# Nanobody designs against a helical patch of an ATP synthase epsilon chain

A glutamate on a helix stood out as the only acidic residue at this site, among lysines, polar residues and a few hydrophobic side chains. The target was the plastid ATP synthase epsilon chain of Prototheca wickerhamii, and the binder was a nanobody (VHH). All structures and outcomes here came from computation, and none was measured.

Target sequence: MILKILIMIPDGIFWNNKAEEIILPTNTGQIGILKNHAPLITALDIGVILIRTDKKWVPFIIMGGFALIKQNKITILVNGAESAGTLKLVQSEAAFQEATNKLENAKSKKQYVDALFLFKCAKARYQAAKQLVS

Starting nanobody: QLQLVETGGGLVKPGGSLRLSCVVSGFIHPVLAMAWVRQAPGKELEWVSSINLDDGSTYYEDSVKGRFTISTDNAKNTLYLQMSSLKPEDTAVYYCARQRVVTGEFDYWGQGTQVTVSS

Residues were numbered sequentially along each chain, without an antibody numbering scheme. A script chose mutations in the binder and applied them to the template, meaning the best design so far.

At the start, the binder's CDR1 loop lay against target Leu103, Glu104, Tyr112 and Phe119. CDR2 reached target Phe119 and Lys123, while CDR3 ran along the helix from Gln97 to Asn105.

## The charged contacts of CDR3 and CDR2

The first design put lysine in place of Arg100 and histidine in place of Val102, and it was a far poorer predicted binder. Arg100 had formed a salt bridge with target Glu104 and hydrogen bonds to Asn101 and Asn105, while Val102 had rested on target Gln97 and Thr100. The mutant could not be placed reliably. Lysine kept the charge but lacked arginine's broad array of hydrogen-bond donors, a possible cause, although the bulkier histidine could also have mattered. The starting design remained the template.

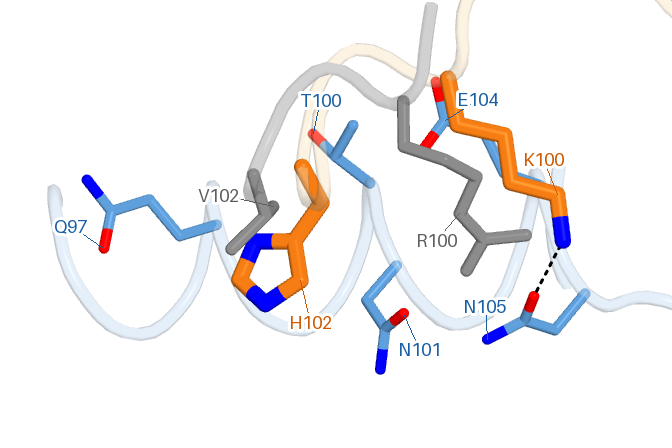
Lysine in place of Arg100 and histidine in place of Val102, with old side chains gray, new ones orange, and target Gln97, Thr100, Asn101, Glu104 and Asn105 blue. Only one of the repeated predictions is pictured each time, with dashes for its possible hydrogen bonds; some don't hold up in repeat predictions, and the text doesn't count them.

Phenylalanine in place of Arg98 was predicted to be very harmful and was dropped. The arginine had only grazed target Glu104, yet no dependable pose emerged without it. So light a contact did not explain the loss. Arg98 may have supported the shape of CDR3 or supplied useful positive charge near the glutamate.

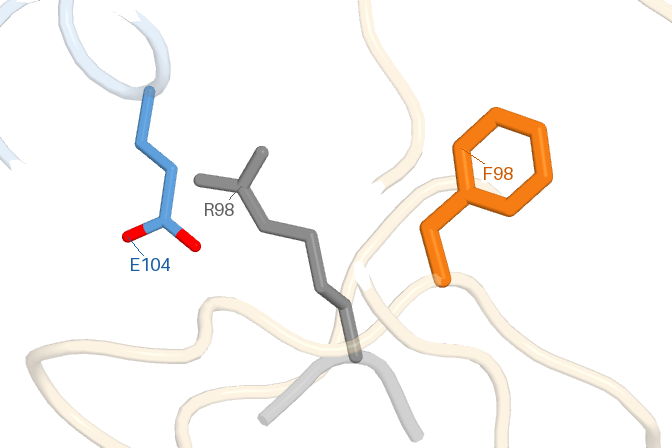
Phenylalanine in place of binder Arg98, near target Glu104.

Lysine in place of Asp54, with alanine in place of Val102, was expected to hurt badly. Asp54 had touched target Phe119 and formed a salt bridge with Lys123, and the mutant had no convincing position on the target. A lysine facing Lys123 could have been repelled, and alanine offered less surface to target Gln97 and Thr100. The effects could not be separated, and neither mutation was kept.

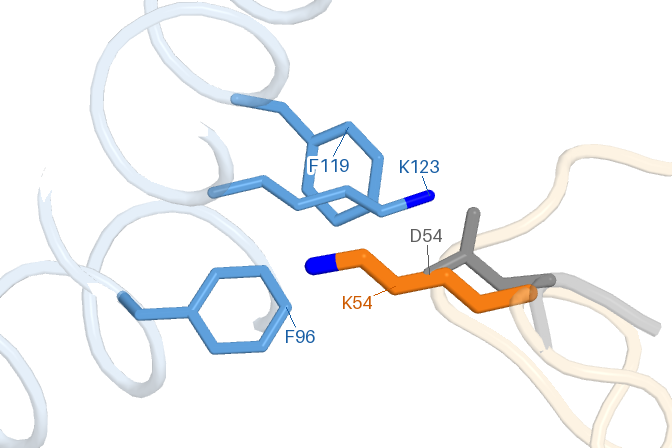
Lysine in place of binder Asp54, overlaid on the earlier pose near target Phe96, Phe119 and Lys123.

## CDR1 near target Tyr112 and CDR2 near target Lys123

With glycine in place of Pro30, the modelled interface improved. Proline had packed against target Leu103 and Tyr112, whereas glycine merely brushed those residues and Glu104. Nearby, however, binder Phe27 gained packing against target Ala106 and Lys109. Exchanging a rigid residue for a flexible one probably let CDR1 settle with its aromatic ring on the target. This design became the template.

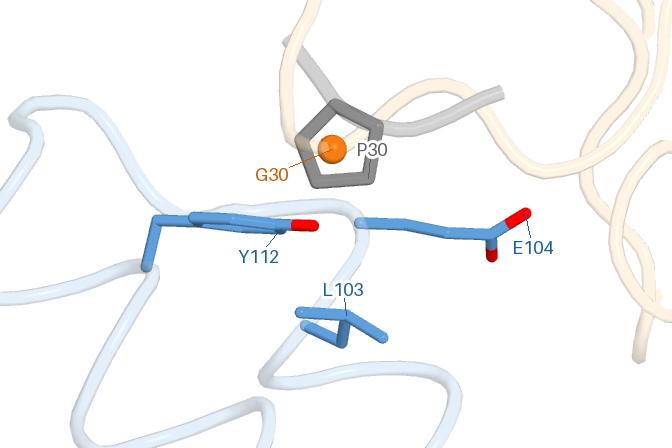
Glycine in place of binder Pro30, with target Leu103, Glu104 and Tyr112.

Glutamate in place of Asp54 and serine in place of Thr103 gave a better predicted binder, and both were carried forward. The longer acid kept the contact with target Phe119 and the salt bridge to Lys123. Binder position 103 had no lasting contact with the target before or after. The contacts therefore did not explain the gain or assign it to either mutation.

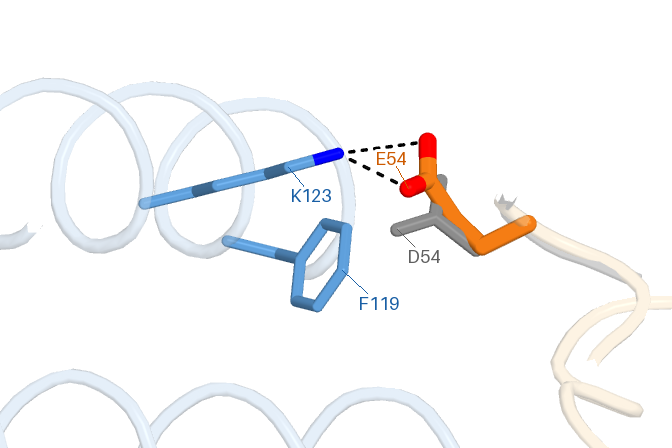
Glutamate in place of binder Asp54, beside target Phe119 and Lys123.

Tyrosine in place of His29, together with isoleucine in place of Glu54, was predicted to be harmless but no improvement, so the template stood. Tyrosine lay against target Lys109 and Tyr112, as histidine had. Isoleucine gave up the salt bridge but packed against both Phe119 and Lys123 of the target. Nonpolar contact may have replaced the charge pairing, or the tyrosine may have offset its loss.

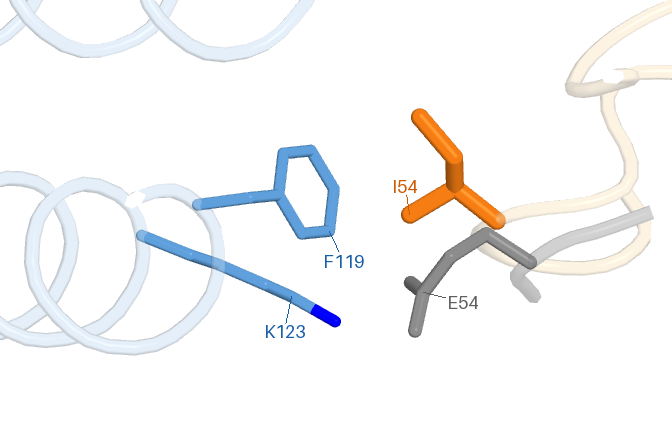
Isoleucine in place of binder Glu54, beside target Phe119 and Lys123.

Aspartate in place of Glu54, on its own, left the modelled interface about as good as before. Both acids touched target Phe119 and paired with Lys123, so side-chain length seemed unimportant. This suggested that binder Ser103 had contributed to the earlier gain. The template retained Glu54.

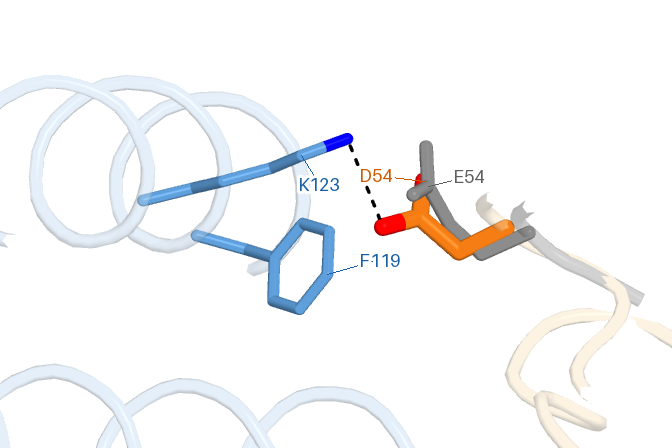
Aspartate in place of binder Glu54, beside target Phe119 and Lys123.

## The target loop from Ala106 to Ser108 and the adjoining helix

The next design had tryptophan in place of Phe27, leucine in place of Gly30 and glutamine in place of Val102, and the modelled interface deteriorated. Phe27 had covered target Ala106 through Lys109; tryptophan left Ala106 and reached Tyr112. Leucine packed against target Leu103 and Tyr112, while binder His29 gained a backbone hydrogen bond to target Tyr112 and contact with Leu116.

In CDR3, valine's packing against target Gln97, Thr100 and Asn101 gave way to faint contacts from glutamine. Binder Arg100 lost its salt bridge to target Glu104 and hydrogen-bonded to that residue's backbone instead. The new CDR1 contacts apparently did not make up for these changes, and the design was set aside.

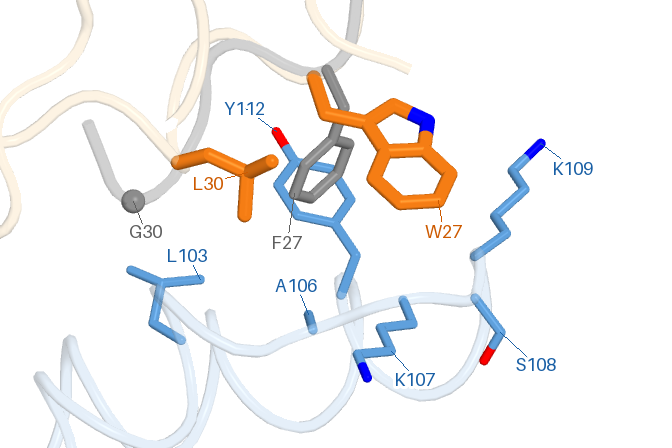
Tryptophan in place of Phe27 and leucine in place of Gly30, with the old binder overlaid on the new pose near target Leu103, Ala106 through Lys109, and Tyr112.

Leucine in place of Phe27, aspartate in place of Glu54 and proline in place of Arg100 made a much poorer predicted binder, which was discarded. No trustworthy pose was found. Aspartate alone had been neutral, which pointed to the other mutations. Proline could not reproduce arginine's bonds to target Glu104 and Asn105 and may have distorted CDR3, while leucine offered the target loop no flat ring.

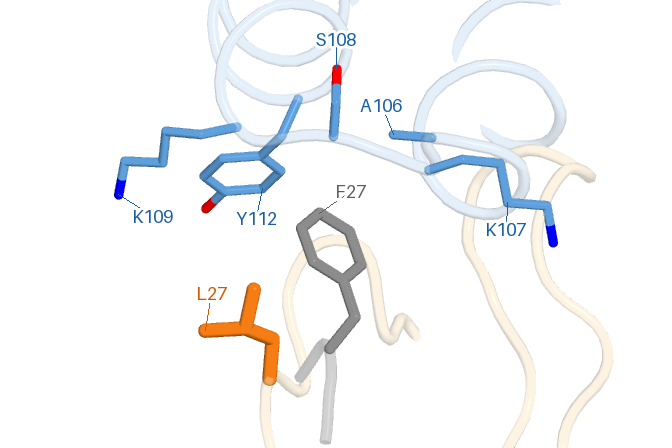
Leucine in place of binder Phe27, overlaid on the earlier pose near target Ala106 through Lys109 and Tyr112.

Tyrosine in place of Phe27 was expected to hurt and was not adopted. Its ring still covered target Ala106, Lys107 and Ser108, and it added a hydrogen bond to the Ser108 backbone. However, it lost target Lys109, and binder Leu32 lost its contact with target Phe119. Accommodating the hydroxyl may have shifted CDR1, costing more in packing than the hydrogen bond returned.

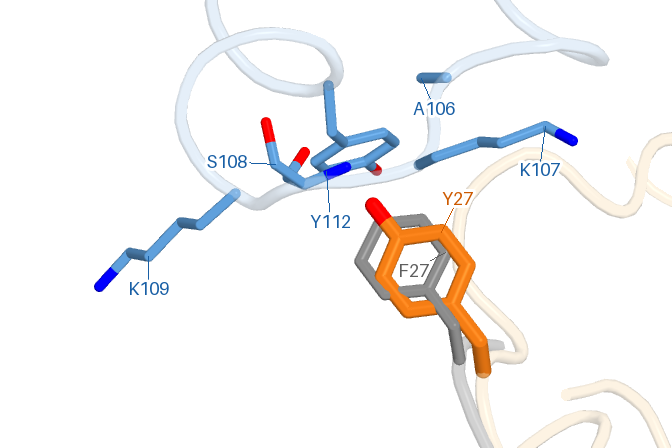
Tyrosine in place of binder Phe27, with target Ala106 through Lys109 and Tyr112.

With proline in place of Phe27, serine in place of Arg100 and isoleucine in place of Val101, the modelled interface deteriorated sharply. The binder's position became uncertain, and the template was unchanged. Proline removed the aromatic ring from the target loop, and serine could form no salt bridge with target Glu104. Isoleucine added bulk where valine had touched target Thr100 and made a backbone hydrogen bond to Glu104. Any of these could have contributed.

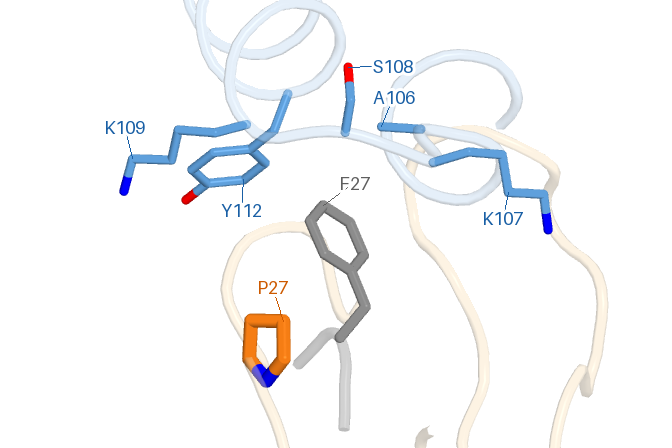
Proline in place of binder Phe27, overlaid on the earlier pose near target Ala106 through Lys109 and Tyr112.

## Around target Glu104 and Phe119

Histidine in place of Arg100 was predicted to be harmful and was rejected. Histidine still touched target Glu104, but the salt bridge and the hydrogen bond to target Asn105 were gone. This single mutation isolated position 100, and it suggested that a shorter, mostly neutral side chain could not replace arginine's reach and charge.

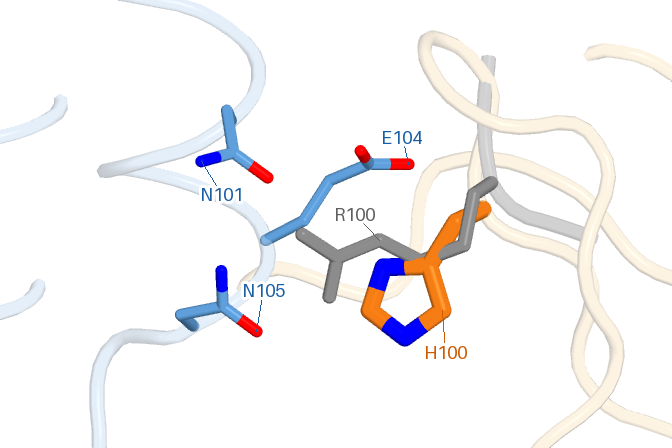
Histidine in place of binder Arg100, with target Asn101, Glu104 and Asn105.

Aspartate in place of both Leu32 and Glu54 produced a far poorer predicted binder, leaving the template as it was. Leu32 had nestled against target Leu103, Glu104 and Phe119, whereas the mutant found no reliable pose. Since the mutation at position 54 had been harmless alone, Asp32 was the likely cause. It would have put a negative charge against hydrophobic side chains and next to another acid.

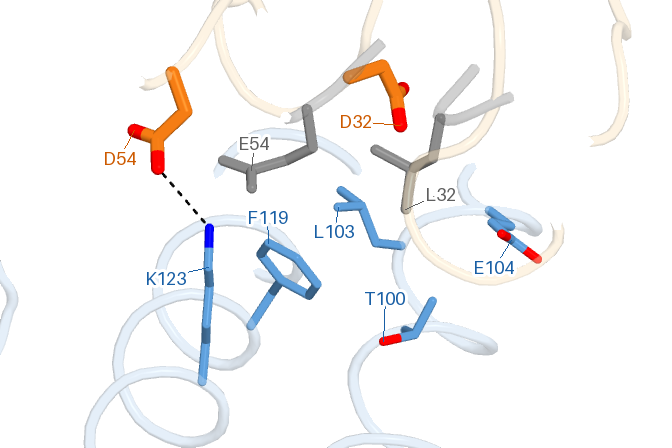
Aspartate in place of binder Leu32 and Glu54, with target Thr100, Leu103, Glu104, Phe119 and Lys123.

Threonine in place of Ile28, aspartate in place of Glu54 and methionine in place of Phe106 were together predicted to be helpful, and this design became the template. Asp54 preserved the contacts with target Phe119 and Lys123. Binder positions 28 and 106 made no persistent target contact in either form, so the contacts left the gain unexplained. Because aspartate alone had been neutral, an indirect effect of one or both other mutations on loop shape was plausible.

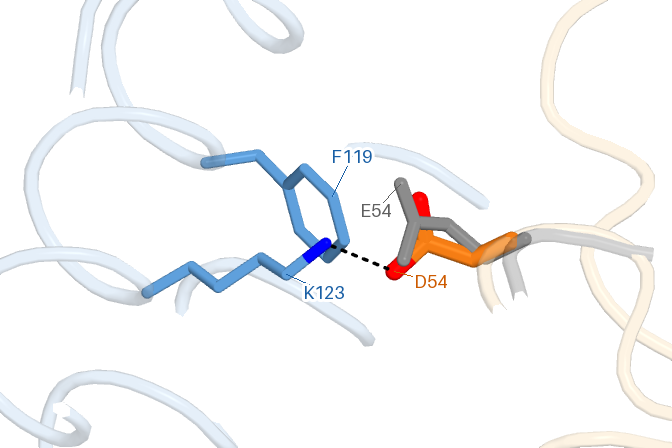
Aspartate in place of binder Glu54, with target Phe119 and Lys123.

Lysine in place of Val101 was expected to hurt severely and was not kept. Valine had sat against target Thr100, with a backbone hydrogen bond to Glu104, and the lysine design could not be positioned with confidence. A long, charged side chain probably fitted poorly where CDR3 came so close to the helix.

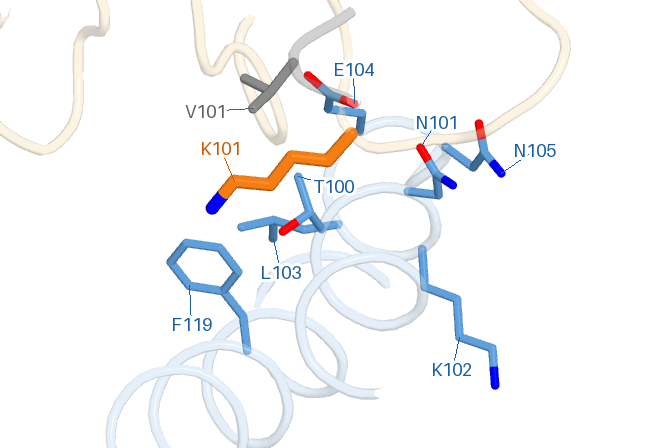
Lysine in place of binder Val101, overlaid on the earlier pose near target Thr100 through Asn105 and Phe119.

## Across the binder's loops

Glutamate in place of Phe27, methionine in place of Gly30 and valine in place of Asp54 gave a much poorer predicted binder, and the template stayed. No credible pose remained to inspect. The design exchanged the ring on target Ala106 through Ser108 for a charge, added bulk near target Leu103 and Tyr112, and removed the acid paired with Lys123. The share of each mutation was unknown.

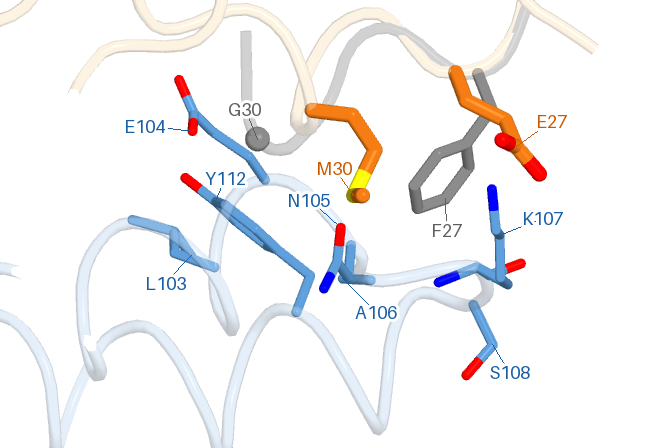
Glutamate in place of binder Phe27 and methionine in place of Gly30, overlaid on the earlier pose near target Leu103 through Ser108 and Tyr112.

Phenylalanine in place of His29, asparagine in place of Arg100 and alanine in place of Glu105 were predicted to be very harmful as a set and were dropped. The mutant's pose was unresolved. His29 had lain against target Lys109 and Tyr112, while binder Glu105 had made no stable target contact. Losing arginine's salt bridge to target Glu104 was a reasonable suspect, though this design did not isolate it.

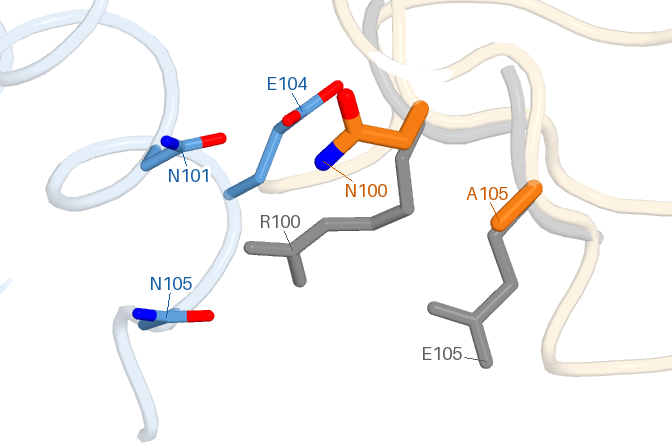
Asparagine in place of binder Arg100 and alanine in place of Glu105, overlaid on the earlier pose near target Asn101, Glu104 and Asn105.

With phenylalanine in place of Gly30, lysine in place of Leu32 and glutamine in place of Arg100, the modelled interface deteriorated greatly. This design also lacked a dependable pose and was rejected. Phenylalanine may have crowded CDR1, lysine brought a charge to the position facing target Leu103 and Phe119, and glutamine had no charge to pair with target Glu104. None could be singled out.

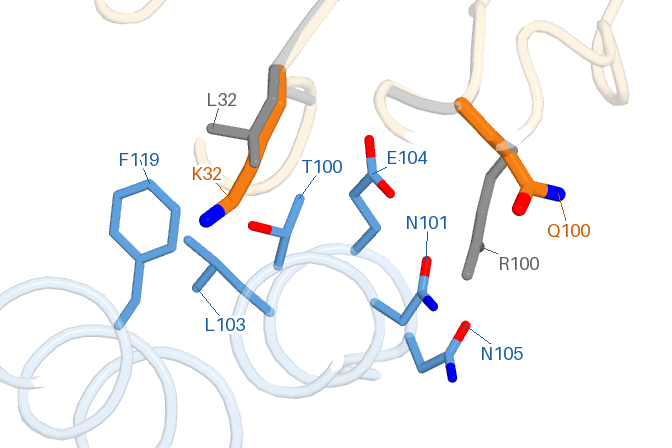
Glutamine in place of binder Arg100 and lysine in place of Leu32, overlaid on the earlier pose near target Leu103, Glu104, Asn105 and Phe119.

## The whole interface

The best design overall carried threonine in place of Ile28, glycine in place of Pro30, serine in place of Thr103 and methionine in place of Phe106, with position 54 back at its original aspartate. It was a far better predicted binder than the start, although confidence in its modelled interface was only moderate.

Final nanobody: QLQLVETGGGLVKPGGSLRLSCVVSGFTHGVLAMAWVRQAPGKELEWVSSINLDDGSTYYEDSVKGRFTISTDNAKNTLYLQMSSLKPEDTAVYYCARQRVVSGEMDYWGQGTQVTVSS

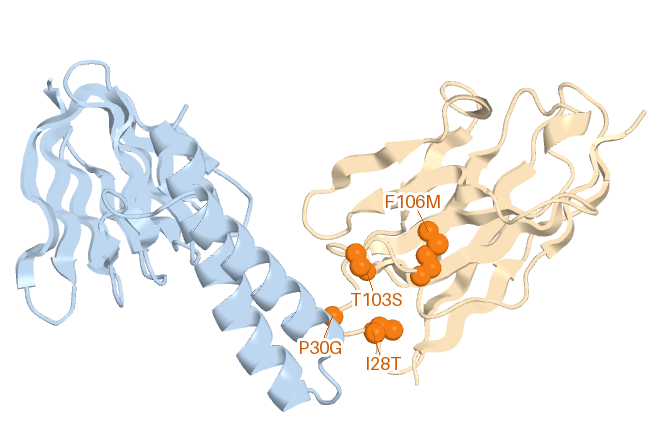
The final complex, with the target pale blue, the binder pale orange and side chains that differ from the start as orange spheres.

In CDR3, the predictions favored arginine at binder position 100, pairing with target Glu104 and hydrogen-bonding to Asn105. Every design that replaced it fared worse, although only histidine was tested alone. Beside it, they favored compact valines at 101 and 102, lying along the helix around target Thr100.

In CDR1, they favored phenylalanine at 27 against the target's Ala106 to Ser108 loop, flexible glycine at 30, and hydrophobic leucine at 32 against target Leu103 and Phe119. Either histidine or tyrosine at 29 packed against target Lys109 and Tyr112. In CDR2, either acid at 54 suited target Lys123, and isoleucine was tolerated in one combination.

The predictions argued against aspartate at binder position 32, lysine at 101, phenylalanine at 98 and tyrosine at 27. Lysine at 32 or 54 also looked unfavorable, though only in combined designs. Overall, they favored keeping the chemistry of the main contacts and adjusting the neighbouring loop residues, including some that hardly met the target.